# Sequence changes in a helical minibinder against an anti-sigma factor antagonist

## Target and binding site

The target is an anti-sigma factor antagonist from Planctomycetota; proteins of this family help bacteria control transcription by binding anti-sigma factors. The sequence may represent one domain of the protein.

Target sequence: MTTQPRRRRLELEDVGEVTVVNFVDKKILDEQNIQIIGEQLFDLVDNQGKKKILLNFGNVEFLSSAALGKLITMNKKVQQAGGKLVMCNIAREILEVFEITKLDKLFKIFKDEQTALQAF

The binding site combines two helical stretches, Ser65 to Lys76 and Glu93 to Leu106, with nearby loop residues Leu29 and Glu61 to Ser64. Its apolar surface includes Phe62, Leu63, Leu68, Ile72, Ile94, Val97, Ile100, Leu103 and Leu106. Around it lie acidic residues (Glu61, Glu93, Glu96, Glu99) and basic ones (Lys76, Lys102, Lys105).

The binder is a 94-residue helical minibinder.

Starting binder sequence: RRKRREVLLSFARNSGALDLARELLEGEDEPFREAFNRAKDYLRRRFGGVDDEEVEALIFSLAFAFYDAFNADGDEDDVSFREALREYLELLLQ

Predicted starting complex, target first:
């Protein structure tokens, strides 16, 4: 079988029942990449049945509104499945924009992975 | 610093609907237009060094993010975007 694999955009790690999602890209700005990232995120809930998900933004320096749309959709999907989604390691500059734009009210955000894991 | 402004501009990258969104606001009633203007004033105070066009692009881009998330089946019309924008304005002004 000849496979043209789509570039892996997420690195996954299981910590107990929690799926830790690490973003590979520093800049989540390109619409094609964002569509792929969204599909890989949604697959965790839709097809893999994951319910406890931690998004680790430690490598992410920039987001676009299109990426935020995928995050909002993901948050709704996890909630509808009866699960829990939290975020951690959001860069200070991004977190300031989240706070000013009130996006922080949509998500459960923690400083680091250890603290976020304790929220499950 | 300039990194914060770059982050803001990255959030506003979905501004292709800016002209359409402005047309929607021109047709809205006074309380809706007032809420939009209050949101712009709020963001300009918090994001020093940004102009009206930049904060409008940010508001509409974020409203489109909500619109995209609400519209899982791909069906949409001006009412659906209007609702997404209204919901985002309500969140922003809390």
């Amino acid at each position: 079988m000849t496979t043209q694999p789509r570039r892996r955009r997420l690195e996954l790690e299981d910590v107990g029942e929690v799926t830790v999602v690490n973003f590979v890209d520093k800049k989540i700005l390109d619409e094609q990449n964002i569509q792929i990232i969204g599909e890989q995120l949604f697959d965790l809930v839709d097809n893999q049945g994951k319910k406890k998900i931690l998004l680790n933004f430690g490598n992410v320096e920039f987001l676009s509104s299109a990426a935020l749309g995928k995050l909002i959709t993901m948050n709704k999907k996890v909630q509808q499945a009866g699960g829990k989604l939290v975020m951690c390691n959001i860069a200070r500059e991004i977190l300031e924009v989240f706070e000013i734009t009130k996006l922080d009210k949509l998500f459960k955000i923690f400083k680091d992975e250890q603290t976020a894991l304790q929220a499950f | 610093r300039r990194k914060r402004r770059e982050v803001l501009l990255s959030f506003a990258r979905n501004s292709g609907a800016l002209d359409l969104a402005r047309e929607l606001l021109e047709g809205e009633d006074e309380p809706f237009r007032e809420a939009f203007n209050r949101a712009k004033d709020y963001l300009r105070r918090r994001f020093g060094g940004v102009d009206d066009e930049e904060v409008e692009a940010l508001i509409f881009s974020l409203a489109f993010a909500f619109y995209d998330a609400f519209n899982a089946d791909g069906d949409e019309d001006d009412v659906s975007f209007r609702e997404a924008l209204r919901e985002y304005l309500e969140l922003l002004l809390q």

In the starting model, binder helix 1 lies along Phe62, Leu63 and the Glu93 to Val97 stretch. Helix 3 meets Ile100 and Thr101, helix 4 covers Ile72 and its neighbors, and helix 5 reaches Thr101, Lys102 and Lys105.

Both the structures and the binding outcomes are computed, not measured. Each mutant is compared with the baseline, meaning the best design so far.

## L62I and A65L

The L62I/A65L mutant of the binder is predicted to lose affinity, so the baseline stays. Both substitutions are in helix 4. Leu62 contacts the target's Thr101, and Ile62 adds Leu103. Ala65 only grazes the target, whereas Leu65 rests firmly against Ser65, Leu68, Gly69 and Ile72. Meanwhile, in helix 1, Glu6 and Val7 lose contact with Phe62, and Val7 also leaves Ile94. The larger side chain at 65 may gain its contacts at helix 1's expense.

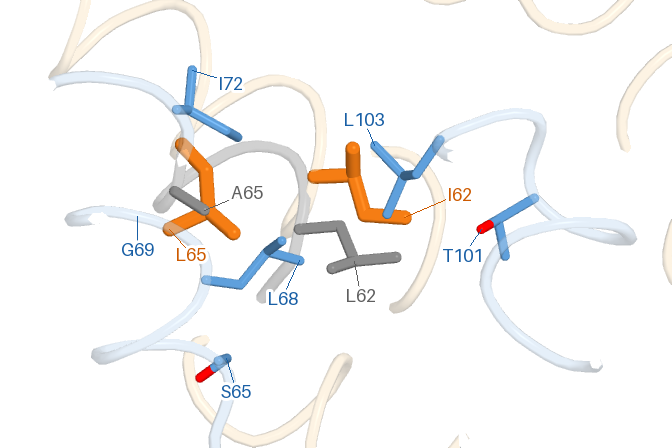
Close-up of L62I and A65L with target residues Ser65, Leu68, Gly69, Ile72, Thr101 and Leu103; the old side chains are gray, the new ones orange and the target's residues blue. Here and below, any dashes link polar atoms that lie close in one sampled model; the description keeps to bonds found in a majority of the models.

## S10V, F47Y and A65T

For the S10V/F47Y/A65T mutant, we'd expect binding to be far weaker than the baseline's, and the baseline is kept. In helix 1, Ser10 touches the target's Phe62 and hydrogen-bonds to the backbone of Leu63; Val10 touches Leu29 instead. In helix 3, Tyr47 keeps Phe47's contacts with Val97 and Ile100 but loses Thr101. In helix 4, Thr65 gains a hydrogen bond to the backbone of Ser65 and a contact with Leu68. One likely factor is that valine cannot replace the serine's side-chain hydrogen bond, though the three effects are not separated.

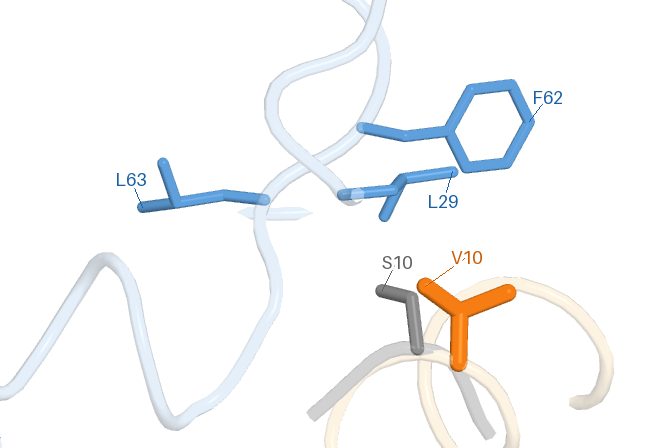
Close-up of S10V with target residues Leu29, Phe62 and Leu63.

## Y42R and A69M

Y42R and A69M against the target: strongly unfavorable, by prediction. The baseline does not change. Tyr42, in helix 3, contacts the target's Ile100 and hydrogen-bonds to its backbone; Arg42 has no steady target contact. In helix 4, Ala69 sits against Ile72 and Thr73, while Met69 reaches Ile72 and Lys76. Elsewhere, Phe11 loses Leu103, Leu91 loses Lys105, and the backbone hydrogen bond from Leu92 to Lys102 disappears. Losing the tyrosine's contacts probably hurts, but the share due to A69M is unknown.

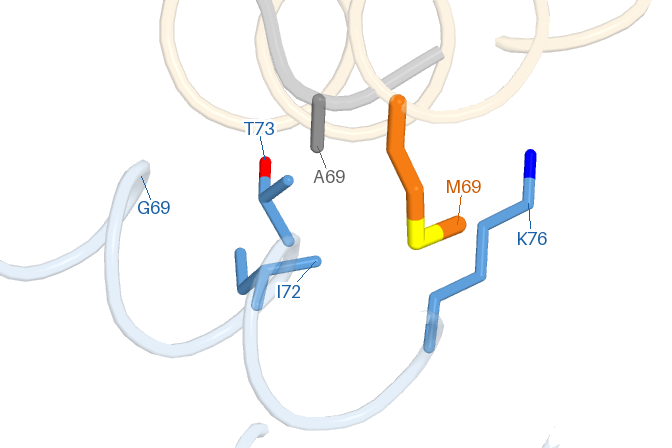
Close-up of A69M with target residues Gly69, Ile72, Thr73 and Lys76.

## K3R, F11M and F66I

Mutant K3R/F11M/F66I versus the baseline: predicted equivalent, so it is not carried forward. In helix 1, Arg3 keeps Lys3's contact with the target's Glu93 but not the one with Phe62. Met11 retains the backbone hydrogen bonds to Ser65 and the contacts with Leu68, Val97 and Phe98, losing Leu63 and Leu103. In helix 4, Phe66 covers Ile72, Leu103 and Leu106, whereas Ile66 only brushes Ile72. K3R preserves positive charge beside an acidic residue, and the other two substitutions keep apolar side chains, which may explain why the set is tolerated.

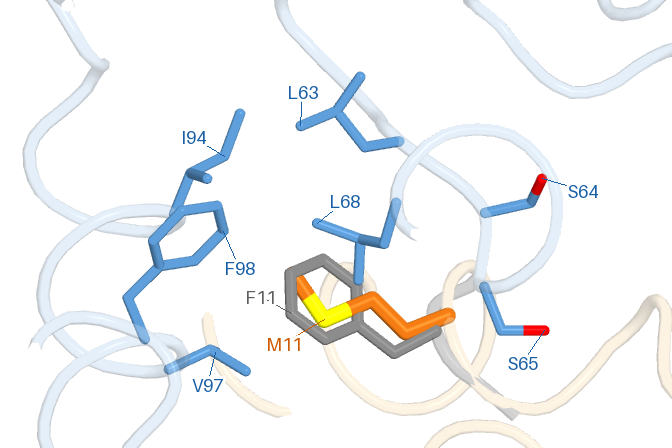
Close-up of F11M with target residues Leu63, Ser64, Ser65, Leu68, Ile94, Val97 and Phe98.

## F47M and A69R

The F47M/A69R mutant of the binder is predicted to lose much of its affinity; the baseline remains. Phe47, in helix 3, touches the target's Val97, Ile100 and Thr101, but Met47 keeps only Ile100. In helix 4, Ala69 rests on Ile72 and Thr73, while Arg69 places a positive charge near Lys76. Tyr42 also loses its contact with Ile100. Repulsion between like charges is a plausible contributor, alongside the reduced contact at position 47.

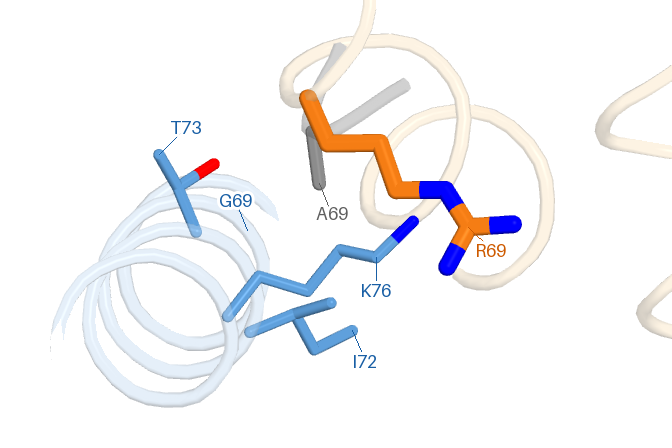
Close-up of A69R with target residues Gly69, Ile72, Thr73 and Lys76.

## E6V, D68T and Q94M

For the E6V/D68T/Q94M mutant, we'd expect binding to be weaker than the baseline's, which therefore stands. In helix 1, Glu6 rests on the target's Phe62; Val6 only skims Glu61 and Phe62. Position 68 in helix 4 and position 94 in the C-terminal loop are marginal before and after. The binder's predicted placement also shifts: Ala65 and Ala69 gain contacts in helix 4, while Lys3 loses Glu93 and both Val7 and Ser10 lose Phe62. The weaker hold of helix 1 may matter most, but no single substitution can be blamed.

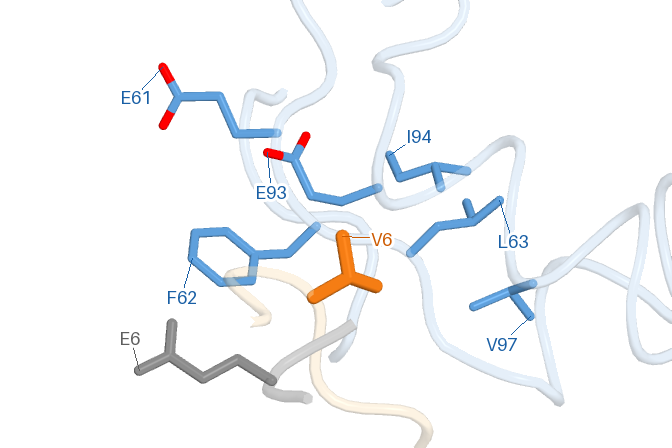
Close-up of E6V with target residues Glu61, Phe62, Leu63, Glu93, Ile94 and Val97.

## S61Q and F66Y

S61Q and F66Y against the target: strongly unfavorable in the model, and the baseline is retained. Both positions are in helix 4. Ser61 lies at the margin of the interface, and Gln61 gains a hydrogen bond to the target's Ser65. Phe66 covers Ile72, Leu103 and Leu106; Tyr66 keeps only Leu106. Further away, Phe11 loses Leu103, Tyr42 loses Ile100 and Leu91 loses Lys105. Tyrosine's added hydroxyl may suit this apolar pocket poorly, and the new hydrogen bond does not make up for the losses.

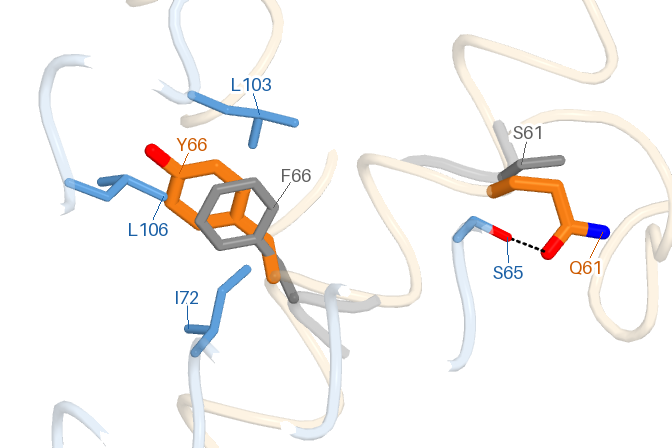
Close-up of S61Q and F66Y with target residues Ser65, Ile72, Leu103 and Leu106.

## F47Y, F70G and L92F

Mutant F47Y/F70G/L92F versus the baseline: predicted far worse, so the baseline holds. Tyr47, in helix 3, again keeps the target's Val97 and Ile100 but loses Thr101. Position 70 in helix 4 is marginal with either residue. In helix 5, Leu92 contacts Thr101 and its backbone hydrogen-bonds to Lys102; Phe92 touches both residues without that hydrogen bond. Tyr42 also loses its hydrogen bond to the backbone of Ile100. These lost hydrogen bonds are a likely part of the cost, though the substitutions cannot be ranked.

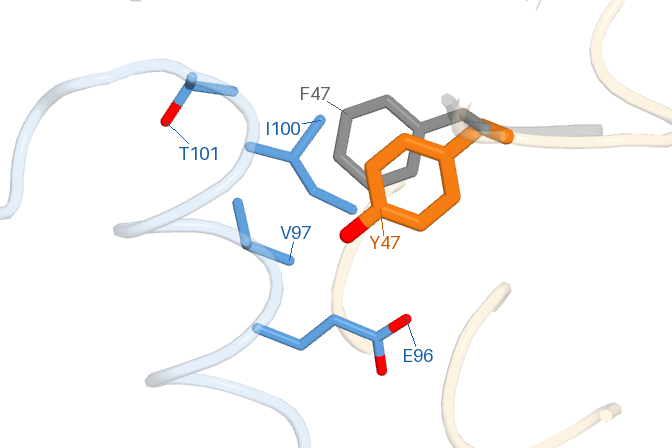
Close-up of F47Y with target residues Glu96, Val97, Ile100 and Thr101.

## E6W, D68N and F70I

The E6W/D68N/F70I mutant of the binder is predicted to lose affinity, leaving the baseline in place. In helix 1, Trp6 is larger than Glu6 yet only grazes the target's Phe62. Asn68 and Ile70, in helix 4, contribute little, as did the residues they replace. The predicted placement shifts, with Val7 losing Glu93 and Ile94 and Ser10 losing Phe62. The bulk of tryptophan may disturb helix 1, but this remains uncertain with three changes together.

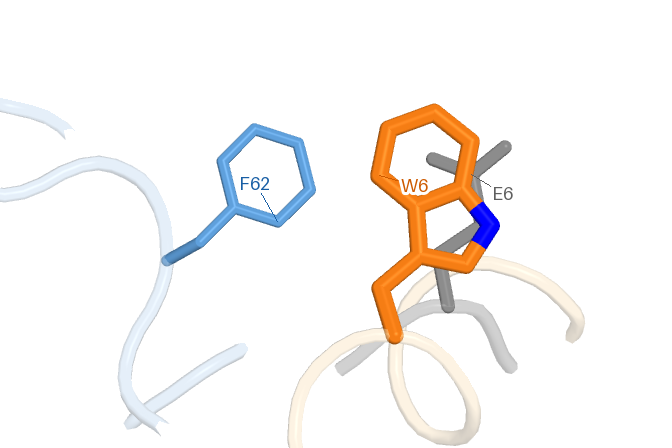
Close-up of E6W with target residue Phe62.

## V7M and Y88F

For the V7M/Y88F mutant, we'd expect binding to be on par with the baseline's, and the baseline is unchanged. In helix 1, Met7 preserves all of Val7's contacts, with the target's Phe62, Glu93, Ile94 and Val97. In helix 5, Tyr88 hydrogen-bonds to the backbone of Thr101, while Phe88 lacks the hydroxyl and barely meets that residue. Retained apolar contact at position 7 may help the mutant hold level. The hydrogen bond at 88 appears dispensable in this pairing, unless V7M offsets its loss.

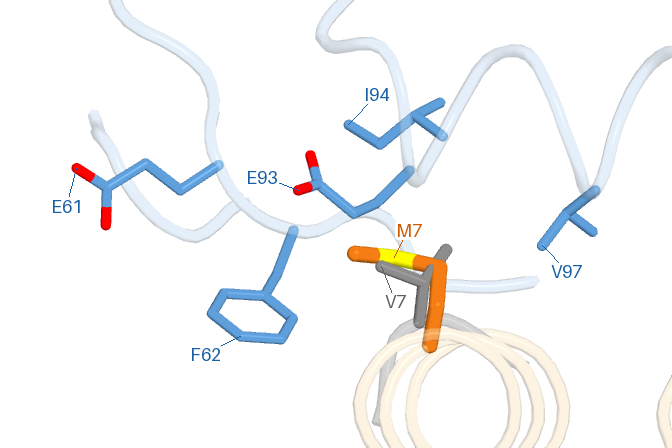
Close-up of V7M with target residues Glu61, Phe62, Glu93, Ile94 and Val97.

## F11Q and G16E

F11Q and G16E against the target: unfavorable, by prediction. The baseline stays. Phe11, in helix 1, touches the target's Leu63, Leu68, Val97, Phe98 and Leu103 and forms backbone hydrogen bonds with Ser65. Gln11 has no steady contact at all. Position 16, in a loop, is clear of the target before and after. Val7 and Ser10 also lose contacts. A polar side chain probably fits this apolar region poorly, although G16E could still act through the binder's own fold.

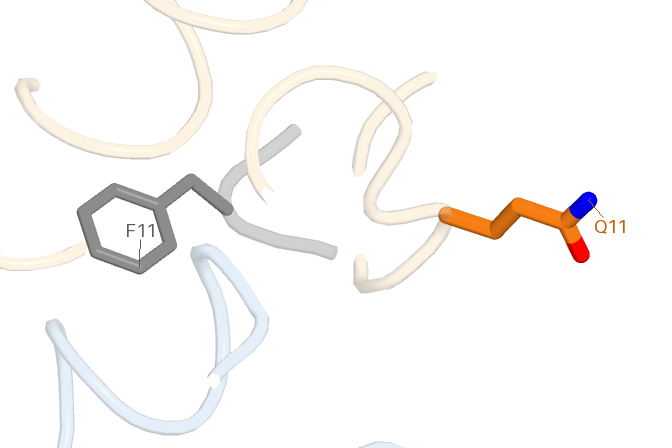
Close-up of F11Q, with the old binder laid onto the new placement; no target residue is close enough to be drawn.

## F11L and L92V

Mutant F11L/L92V versus the baseline: predicted better, and it becomes the new baseline. In helix 1, Leu11 touches the target's Leu63 and keeps backbone hydrogen bonds to Ser65, adding one with Leu63, but gives up Phe11's wider apolar contacts. In helix 5, Val92 retains both the contact with Thr101 and the backbone hydrogen bond to Lys102. Leu43 gains Ile100 and Thr101, and Leu62 gains Leu103. Smaller apolar side chains may let neighboring residues settle closer, but the gain belongs to the pair.

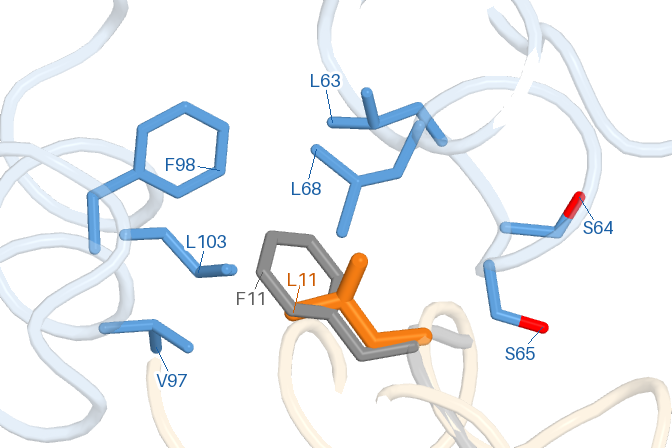
Close-up of F11L with target residues Leu63, Ser64, Ser65, Leu68, Val97, Phe98 and Leu103.

## L58M, L91M and V92N

The L58M/L91M/V92N mutant of the binder is predicted to lose much of its affinity, so the F11L/L92V design remains the baseline. Leu58, in helix 4, only grazes the target's Thr101. In helix 5, Leu91 covers Lys102, Lys105 and Leu106, and Val92 contacts Thr101 while its backbone bonds to Lys102. The mutant's placement is too uncertain for its new contacts to be read. Polar asparagine in place of valine may be one problem, but the contacts cannot confirm it.

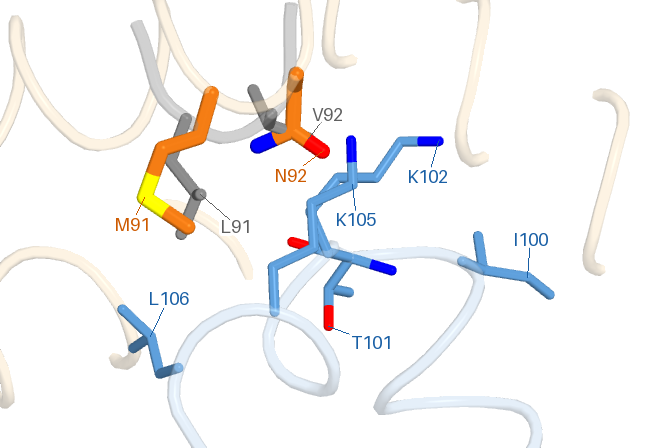
Close-up of L91M and V92N with target residues Ile100, Thr101, Lys102, Lys105 and Leu106.

## E6F, S10I and L91W

For the E6F/S10I/L91W mutant, we'd expect binding to be far weaker than the baseline's, which is kept. In helix 1, Phe6 reaches the target's Phe62, Ile94 and Val97, but Ile10 exchanges Ser10's Phe62 contact and hydrogen bond to the Leu63 backbone for a contact with Ser65. In helix 5, Trp91 keeps Leu91's contacts and adds a hydrogen bond to the backbone of Lys102. Leu11 loses its contact and backbone hydrogen bond with Leu63. The loss of Ser10's polar side chain is a plausible cost, and the added contacts elsewhere do not rescue the design.

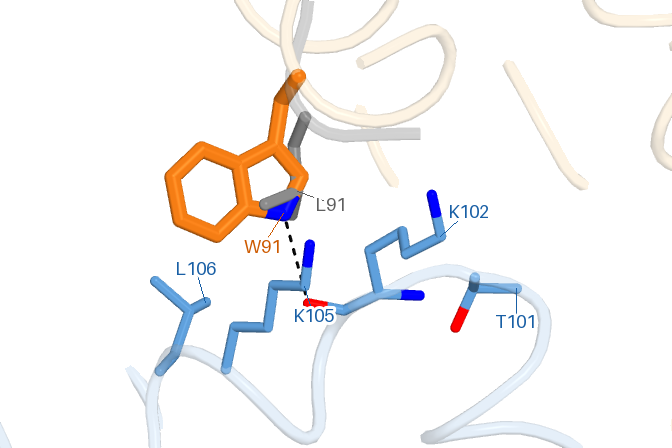
Close-up of L91W with target residues Thr101, Lys102, Lys105 and Leu106.

## L8Q, A65E and A69E

L8Q, A65E and A69E against the target: strongly unfavorable, as modelled. The baseline is unaltered. In helix 1, Gln8 gains a backbone hydrogen bond with the target's Leu63. In helix 4, Glu65 contacts Gly69 and Ile72 and hydrogen-bonds to Thr73, but Glu69 loses Ala69's contacts with Ile72 and Thr73. The placement shifts, and Val7 and Ser10 both leave Phe62. Two larger, charged residues may be hard to fit where two alanines sat.

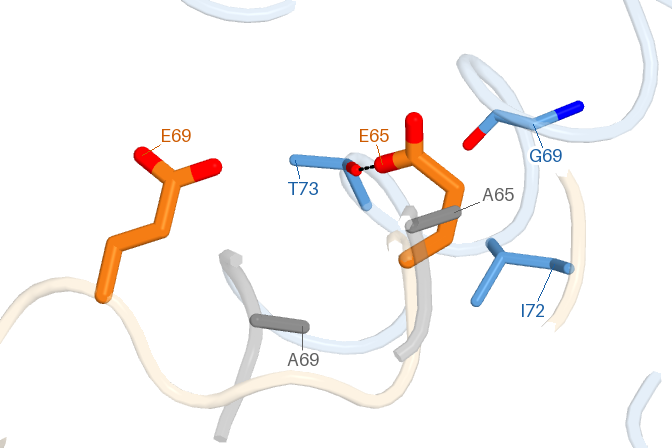
Close-up of A65E and A69E, with the old binder laid onto the new placement, and target residues Gly69, Ile72 and Thr73.

## R4V, L25V and D75S

Mutant R4V/L25V/D75S versus the baseline: predicted better, and it takes over as the baseline. In helix 1, Arg4 contacts the target's Glu96 and Ile100; Val4 contacts Glu93 and Glu96. Position 25 in helix 2 and position 75 in a loop have no steady target contact before or after. The backbone hydrogen bond from Ala69 to Lys76 is lost. The contacts do not explain the gain, since an arginine beside glutamates would ordinarily seem suitable.

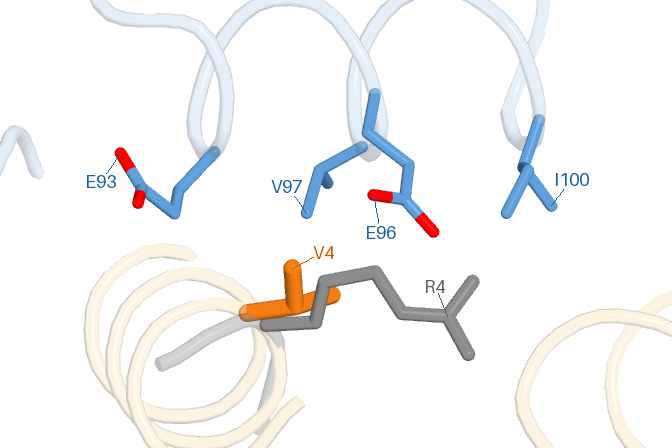
Close-up of R4V with target residues Glu93, Glu96, Val97 and Ile100.

## E6Q, S10A and A35K

The E6Q/S10A/A35K mutant of the binder is predicted to lose much of its affinity, and the baseline stays. In helix 1, Glu6 and Ser10 both touch the target's Phe62, and Ser10 hydrogen-bonds to the backbone of Leu63. Ala35, in helix 3, is away from the target. No reliable placement emerges for the mutant, so its contacts are unknown. Alanine cannot make the serine's side-chain hydrogen bond, which may contribute.

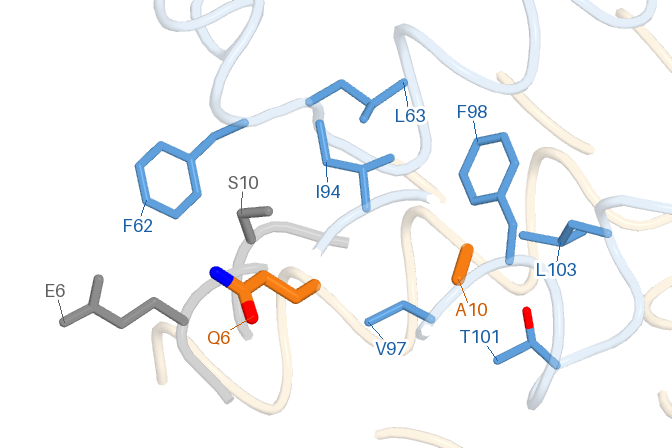
Close-up of E6Q and S10A, with the mutant laid onto the earlier design's placement, and target residues Phe62, Leu63, Ile94, Val97, Phe98, Thr101 and Leu103.

## E6D, V7A and F47D

For the E6D/V7A/F47D mutant, we'd expect binding to be far weaker than the baseline's, so the baseline persists. All three substituted positions lose steady contact: Asp6 with the target's Phe62, Ala7 with Phe62, Glu93, Ile94 and Val97, and Asp47 with Val97, Ile100 and Thr101. Tyr42 also loses its hydrogen bond to the Ile100 backbone. Shortened side chains and a charge in place of an aromatic ring likely weaken the apolar contact together.

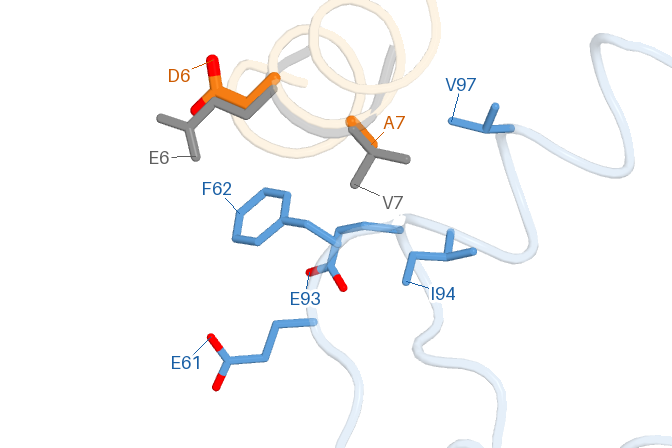
Close-up of E6D and V7A with target residues Glu61, Phe62, Glu93, Ile94 and Val97.

## D19R and L24V

D19R and L24V against the target: no effect, by prediction. The baseline is retained. Both positions are in helix 2, and neither has steady target contact before or after. Their distance from the interface is consistent with the unchanged outcome, even though D19R reverses a charge.

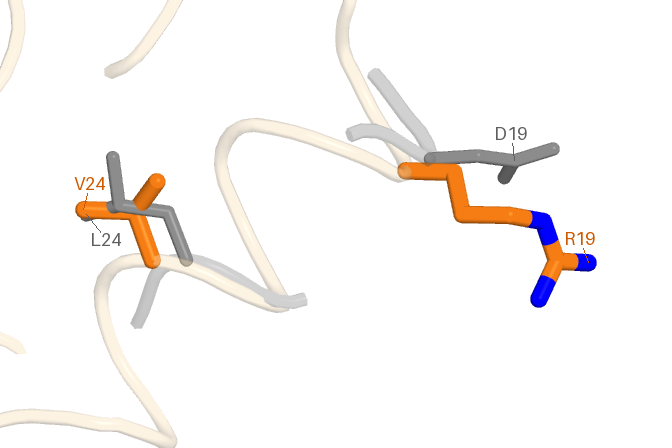
Close-up of D19R and L24V; no target residue is close enough to be drawn.

## The best design

The best design carries R4V, F11L, L25V, D75S and L92V, and is predicted to bind better than the starting design.

Best binder sequence: RRKVREVLLSLARNSGALDLARELVEGEDEPFREAFNRAKDYLRRRFGGVDDEEVEALIFSLAFAFYDAFNADGSEDDVSFREALREYLELVLQ

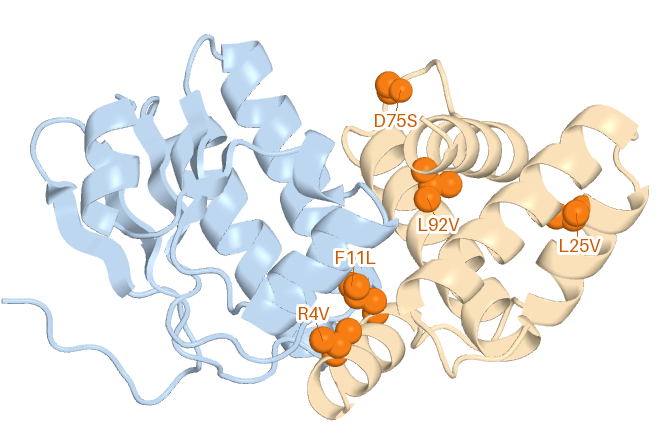
The whole final complex, with the target pale blue, the binder pale orange and the side chains that differ from the start shown as orange spheres.

## What this target wants from a binder

The predictions favor an apolar core with a few well-placed polar groups. Because every mutant combines substitutions, these lessons describe patterns rather than isolated effects.

In helix 1, position 7 favors an apolar side chain large enough to reach Phe62, Ile94 and Val97: valine and methionine serve, while alanine appears in a much weaker mutant. Position 11 accepts phenylalanine, methionine or leucine, with leucine in the best design; glutamine coincides with a loss. Ser10 is best kept, since valine, isoleucine and alanine all accompany large losses. Glu6 also resists replacement, whether by apolar, aromatic or polar residues. Valine at position 4 belongs to an improved set, for reasons the contacts leave open.

In helix 3, Phe47 is favored against Val97, Ile100 and Thr101; tyrosine, methionine and aspartate all occur in much weaker mutants. Tyr42 combines apolar contact with a hydrogen bond to the Ile100 backbone, and arginine loses both.

In helix 4, small alanines at 65 and 69 are favored. Larger replacements fare worse even when they gain contacts, and a positive charge at 69 faces Lys76. Position 66 favors an apolar residue over tyrosine. In helix 5, Leu91 and a compact apolar residue at 92 suit the surface around Thr101, Lys102 and Leu106; asparagine and phenylalanine at 92 accompany large losses.

The main things to avoid are polar or charged side chains in the apolar core, bulk where alanine fits, and the assumption that more contacts mean stronger predicted binding.